The target was a ryanodine receptor Ryr domain-containing protein from Flavobacterium, possibly a single domain of it.

Target sequence: MKKEEIKNYIENQNEIIELVSEQVHNHWMIWAKELLQSEPNISIERRTRWKDECFMDYKDLSEEMKNLDRKFATEIVKTIFKK

Starting antibody Fv, numbered sequentially along each chain: VH: EVQLVESGGGLIQPGGSLRLSCVVSGFTISKTSTSWIRQAPGKGLEWVSVITEGGRLLYADSVKGRFTISRDSSQNTLYLQMNSLRAEDTAVYYCARIDLEYYAWGQGTLVTVSS VL: DIQMTQSPSPLSASVGDRVTITCQASQDVVYGLNWYQQKPGKAPKLLIHDAQTLQAGVPSRFSGSGSGTDFTFTISSLQPEDIATYYCQQGEMFPATFGGGTKVEIK

Modelled complex:
């Protein structure tokens, strides 16, 4: 592969990882919000931390939080493009 | 009793700067998410910025790069530094808690950006 | 961001009428759907939080209902003092977002 083709391939993989990471985050938010609604005994500290760190669109997450999603997304992408 | 009191509004020319203050009582500013909300004359409520309990700073796209939210825990005060002001920034600016279980608003301070 | 679409705007009604305002969210709002009343020159006043819970001291003619993406605010019998602009708001996700407002006027 030429140097420019390798660069384009890597950039496409990173873009796919970001798109998958966004969906991983959206799915987790659905689950987390349903848990908070169904479990009234969850502490105020946990509810506050989840909102403070996580209840926003993926683009607004800290890099630390995005990296948690990216780890999962990377494994999904590897599985999809295996072989 | 929870109170939020805004100050620092006034008349300013386009391109100018103002710093708004919000002195809070009845809660600790560093342990809560506190927002700036604005309302242009005759218009609806618009979220401007928030500093979260954890210190995350979020801004509306219309003010990014021009406005800076901050807080001073020792003074129990929230600030909004507004630079490069434009006519469309003309509004009453409210300091508010509107997230989670607490709901409190200040009285607002008027910012007018006009020649 | 969760976009909030509010209707009608404006609204004219007679004293004693049942007034209904609706709010649609661009995605599910599980908790933290609020309704505010704002009179000219005043800060917004919270009337209802979590879709249906009345704030202390709010008259029982005010009510809220709905879930998911569709929410309703009702004044069962409009009074002259209810002339105001009403806003829905979600505080579930950052940023908090507001409906466009419904100005309620007396005919």

Every structure and binding outcome here was computed, not measured.

## Design 1: heavy 54

Following the change of G to P at heavy position 54, the complex showed essentially unchanged predicted binding. The glycine in CDR-H2 had made a backbone hydrogen bond to target D52. Proline, which has no backbone NH to donate, packed against D52 instead, perhaps an even trade. The starting design remained the parent sequence.

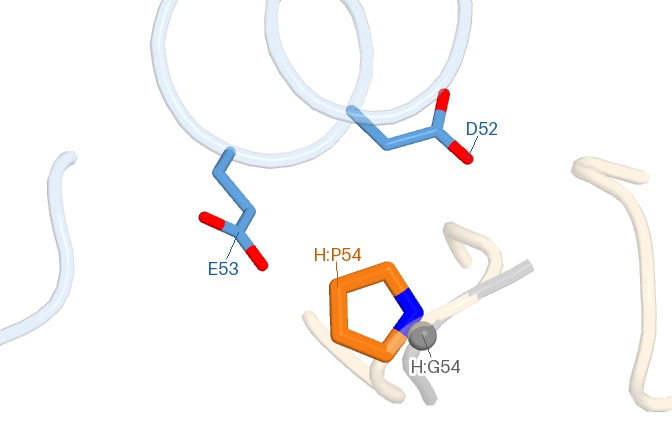
Heavy G to P at position 54 near target D52 and E53, with the old side chain gray, the new one orange and target residues blue. Throughout, dashed lines are the polar contacts of just the one model drawn; the discussion ignores those that don't recur across predictions.

## Design 2: light 91 and 92

Changing G to D at light position 91 and E to L at light 92 was predicted to benefit binding. In CDR-L3, D91 kept the backbone hydrogen bond to target K51 and brought a negative charge near that lysine. L92 gave up a salt bridge with target K33 but packed against both K33 and target F55, while light D28 also engaged K33. Nonpolar contact may have outweighed the lost bridge, though neither change was tested alone. This became the parent sequence.

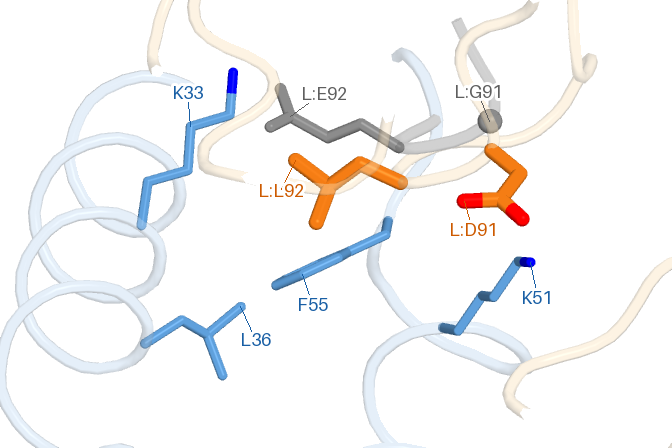
Light G to D at 91 and E to L at 92, with target K33, L36, K51 and F55.

## Design 3: heavy 103 and light 93

Given Y to D at heavy position 103 and M to T at light 93, predicted binding dropped. Neither residue at heavy 103 made lasting contact with the target. Light M93 had packed against target M29, F55 and M56, which the shorter, polar threonine only grazed. Poorer filling of this hydrophobic patch was a plausible cause, although an indirect effect from heavy 103 remained possible. Both changes were discarded.

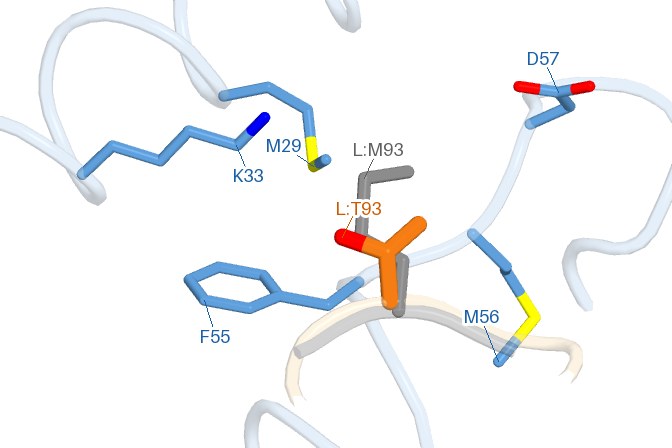
Light M to T at 93, with target M29, K33, F55, M56 and D57.

## Design 4: heavy 100 and light 30

Predicted affinity following L to S at heavy position 100 and V to L at light 30 turned out about the same. Serine lost the leucine's packing on target I44 and R47, while light L30 added target L36 to the valine's contacts with target K33 and Q37. The effects may have cancelled, or both may have been small. The parent sequence stayed.

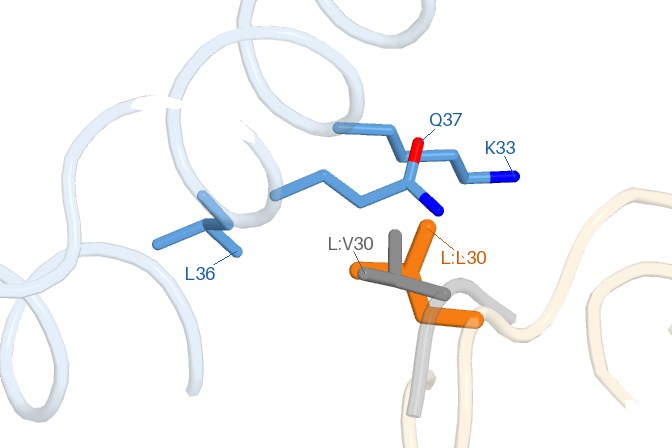
Light V to L at 30, with target K33, L36 and Q37.

## Design 5: heavy 54 and 56

With G to R at heavy position 54 and R to Y at heavy 56, predicted affinity rose. Where glycine had only brushed target D52, R54 formed a salt bridge with target E53, despite lying near the positive target R49. Heavy R56 had touched target S62 and hydrogen-bonded to the target backbone at D60. Y56 extended that bonding to L61 and S62 and also packed on target M56. Either change could have driven the gain, and both were carried forward.

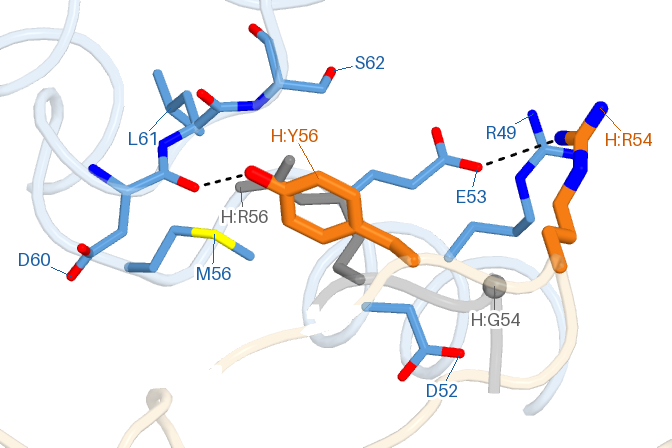
Heavy G to R at 54 and R to Y at 56, with target R49, D52, E53, M56 and D60 to S62.

## Design 6: light 93

Following M to F at light position 93, the complex showed impaired predicted binding. Phenylalanine kept contact with target F55 and reached K33, but lost the methionine's contacts with target M29 and M56. Since this change stood alone, it suggested that hydrophobicity was not enough, and that a flexible chain fitted the patch better than a rigid ring. Methionine was retained.

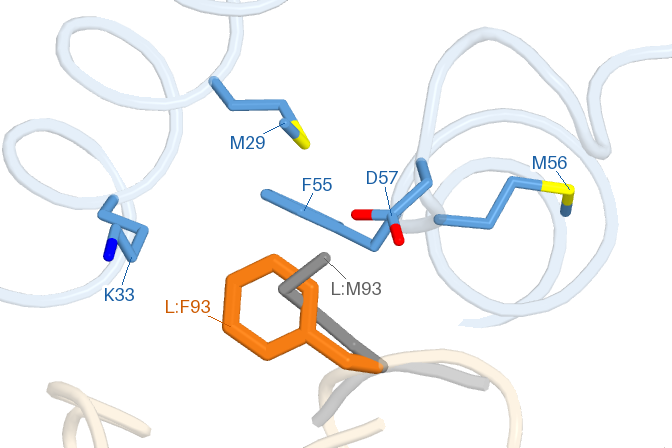
Light M to F at 93, with target M29, K33, F55, M56 and D57.

## Design 7: light 28 and 31

Changing D to P at light position 28 and Y to F at light 31 was predicted to harm binding. In CDR-L1, D28 had packed on target K33 and made a backbone hydrogen bond to it, and proline did neither. F31 exchanged the tyrosine's faint contact with target Q37 for packing on target L36, which light V30 lost. Releasing K33 may have been the main cost. Neither change was kept.

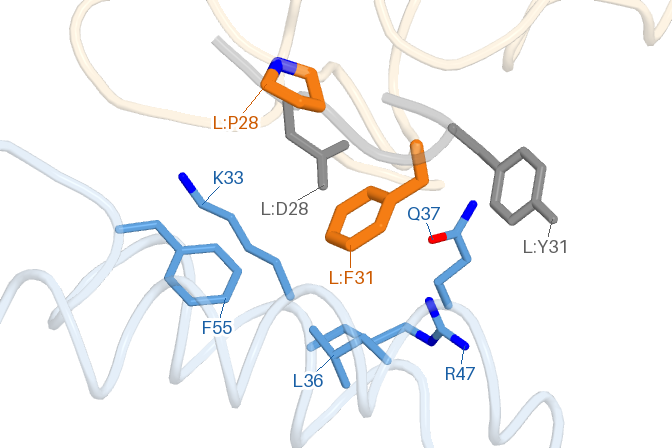
Light D to P at 28 and Y to F at 31, with target K33, L36, Q37, R47 and F55.

## Design 8: light 28 and 30

Given D to G at light position 28 and V to I at light 30, predicted binding dropped sharply. Glycine also lost the hold on target K33, and isoleucine kept target K33 and Q37 but missed L36. Both replacements of light D28 thus accompanied a decline, hinting that it mattered, though neither came alone. The contacts did not explain why this decline was so large. The parent sequence stayed.

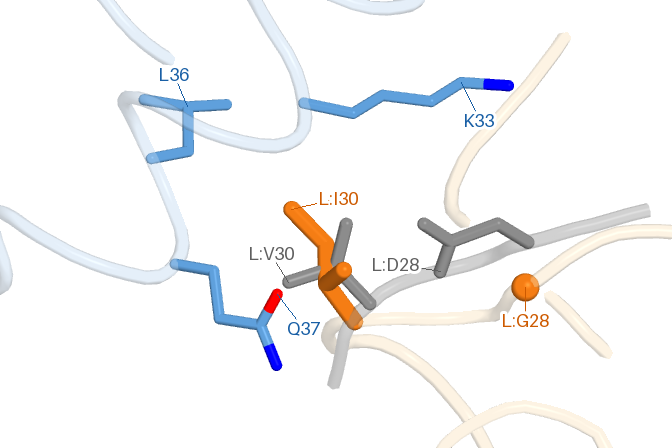
Light D to G at 28 and V to I at 30, with target K33, L36 and Q37.

## Design 9: heavy 32 and light 93

Predicted affinity following T to F at heavy position 32 and M to F at light 93 turned out lower. Heavy 32 had no stable target contact before or after. Light F93 reached target M29, K33 and F55 this time, but again missed target M56. Since F93 had been unfavorable alone, it probably accounted for the decline. Both changes were dropped.

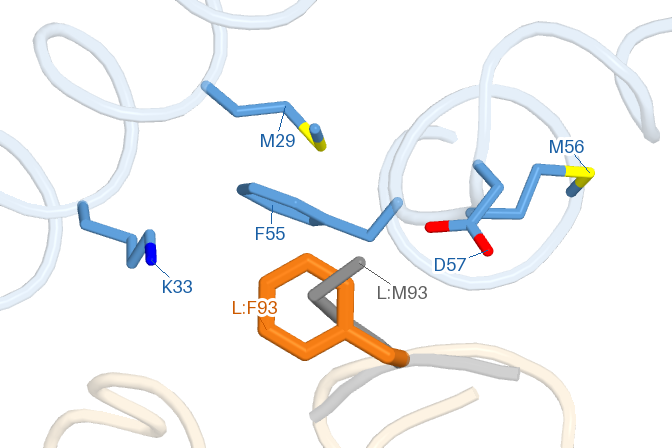
Light M to F at 93, with target M29, K33, F55, M56 and D57.

## Design 10: heavy 52 and light 93

With T to K at heavy position 52 and M to Y at light 93, predicted affinity fell steeply. Heavy T52 had packed on target D52, and light M93 on the hydrophobic patch. The new complex could not be modelled reliably, so its contacts were unknown. Another ring at light 93 may have fitted poorly, but the long lysine could also have contributed. Neither was adopted.

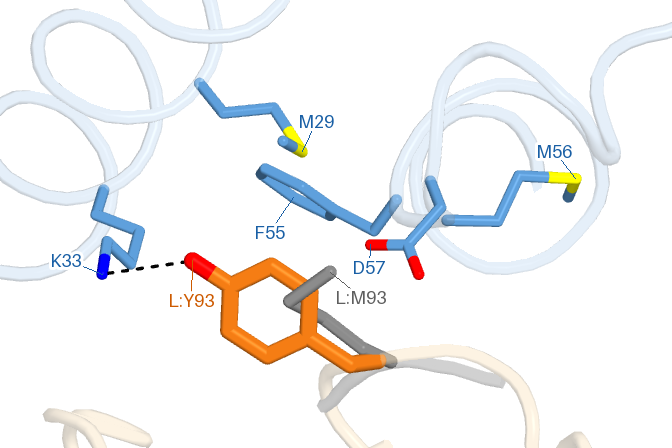
Light M to Y at 93, with target M29, K33, F55, M56 and D57.

## Design 11: light 96

Following A to R at light position 96, the complex showed improved predicted binding. Alanine had made no steady contact, and arginine only grazed target K51 and D52. Elsewhere, salt bridges formed from heavy R54 to target E64 and from light D91 to target K51, but each had also appeared in poorer designs. The contacts therefore left the gain unclear, although positive charge near the acidic D52 may have helped. This became the parent sequence.

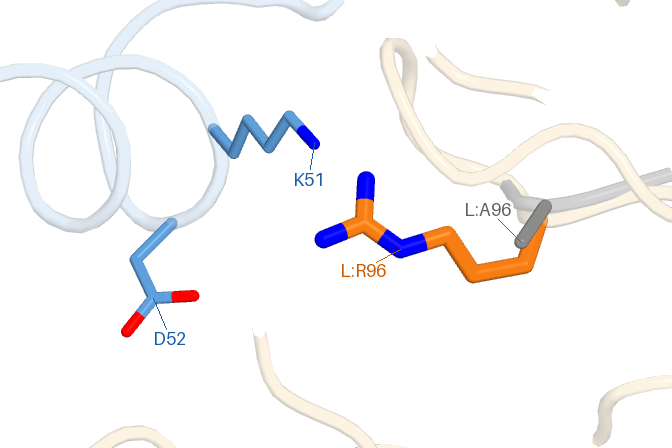
Light A to R at 96, with target K51 and D52.

## Design 12: heavy 33 and 58

Changing S to E at heavy position 33 and L to N at heavy 58 was predicted to be detrimental. Serine had hydrogen-bonded to target D52, whereas glutamate set a like charge beside it. Asparagine weakened the leucine's packing on target M56, and heavy Y56 lost hydrogen bonds to the target backbone. Repulsion and poorer packing were both plausible causes. The changes were discarded.

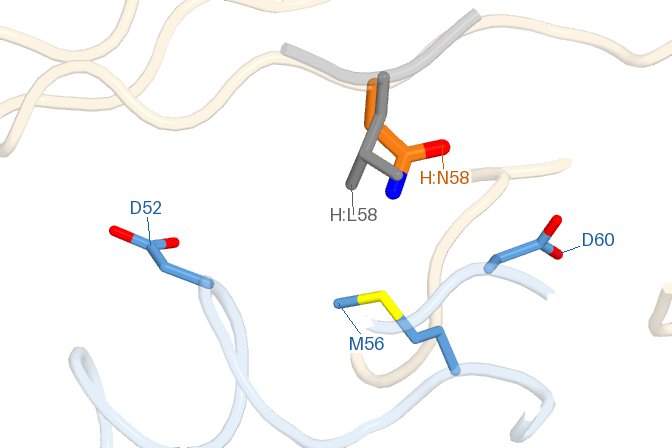
Heavy L to N at 58, with target D52, M56 and D60.

## Design 13: light 94

Given F to Y at light position 94, predicted binding stayed about level. Both rings packed on target D52 and M56, and both residues kept a backbone-to-backbone hydrogen bond with target F55. The added hydroxyl apparently found no useful partner, and phenylalanine stayed.

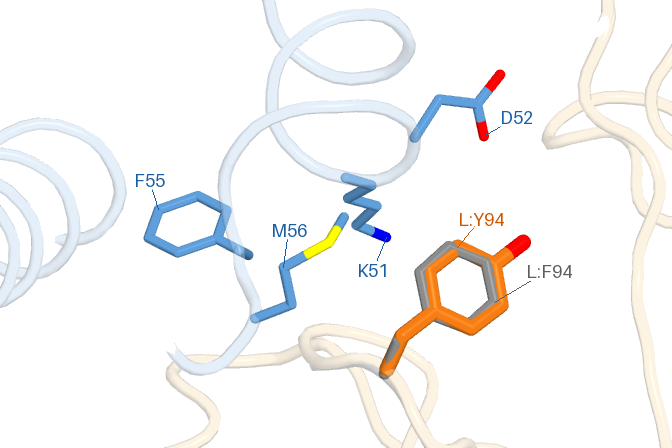
Light F to Y at 94, with target K51, D52, F55 and M56.

## Design 14: heavy 52

Predicted affinity following T to Y at heavy position 52 turned out lower. Tyrosine packed on target D52 as threonine had, but light F94 lost its own contact there, and heavy R54 lost its bridge to target E64. Together with the earlier lysine, this suggested limited room for a large side chain. Threonine was retained.

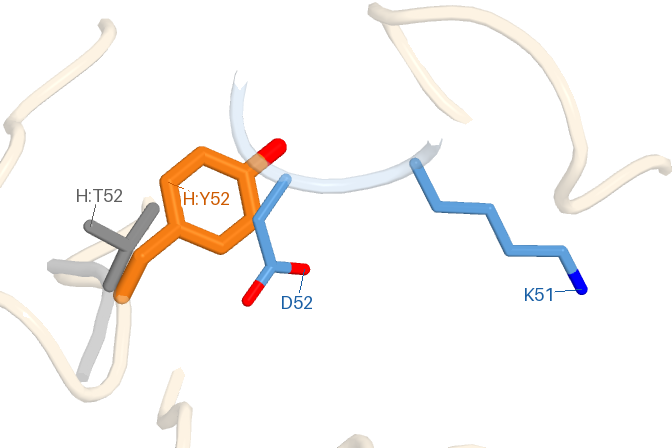
Heavy T to Y at 52, with target K51 and D52.

## Design 15: heavy 54

With R to K at heavy position 54, predicted affinity held. Lysine kept the packing and salt bridge with target E53 but lost the bridge to target E64, suggesting that the second bridge added little. The parent sequence stayed.

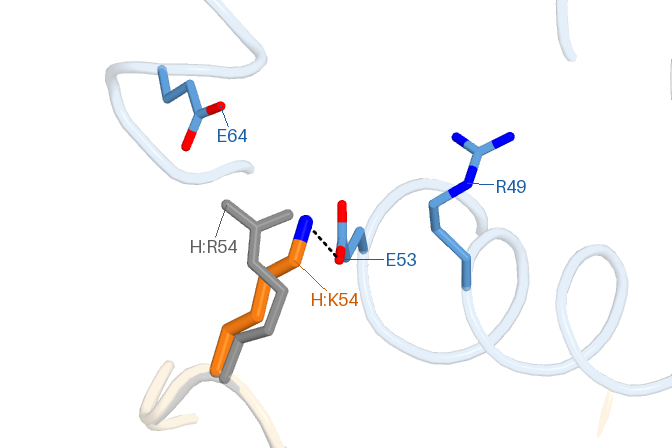
Heavy R to K at 54, with target R49, E53 and E64.

## The resulting antibody

Design 11 was the best overall, with a confidently modelled interface and far better predicted binding than the start. It carried heavy R54 and Y56 and light D91, L92 and R96.

Final sequence: VH: EVQLVESGGGLIQPGGSLRLSCVVSGFTISKTSTSWIRQAPGKGLEWVSVITERGYLLYADSVKGRFTISRDSSQNTLYLQMNSLRAEDTAVYYCARIDLEYYAWGQGTLVTVSS VL: DIQMTQSPSPLSASVGDRVTITCQASQDVVYGLNWYQQKPGKAPKLLIHDAQTLQAGVPSRFSGSGSGTDFTFTISSLQPEDIATYYCQQDLMFPRTFGGGTKVEIK

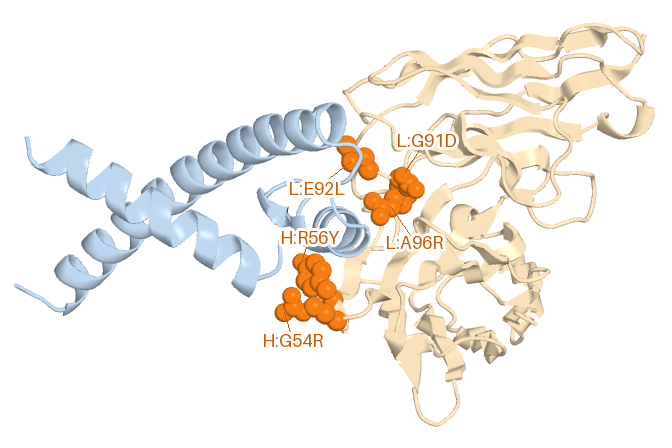
The whole final complex, with the target pale blue, the binder pale orange and side chains that differ from the start as orange spheres.

The predictions favored covering the target's hydrophobic patch of M29, F55 and M56 with leucine at light 92, flexible methionine at light 93, phenylalanine or tyrosine at light 94, and leucine at heavy 58. Beside it, they favored light D28 and V30 against target K33 and L36, and light D91 opposite target K51. Near the acidic target D52 and E53, they favored small polar residues at heavy 33 and 52, arginine or lysine at heavy 54, and arginine at light 96. Heavy Y56 supplied hydrogen bonds to the target backbone from D60 to S62.

The clearest things to avoid, by these predictions, were a ring at light 93 and bulk at heavy 52. Threonine at light 93, loss of light D28, an acid at heavy 33 and a polar residue at heavy 58 also looked unfavorable, though each was seen only alongside another change.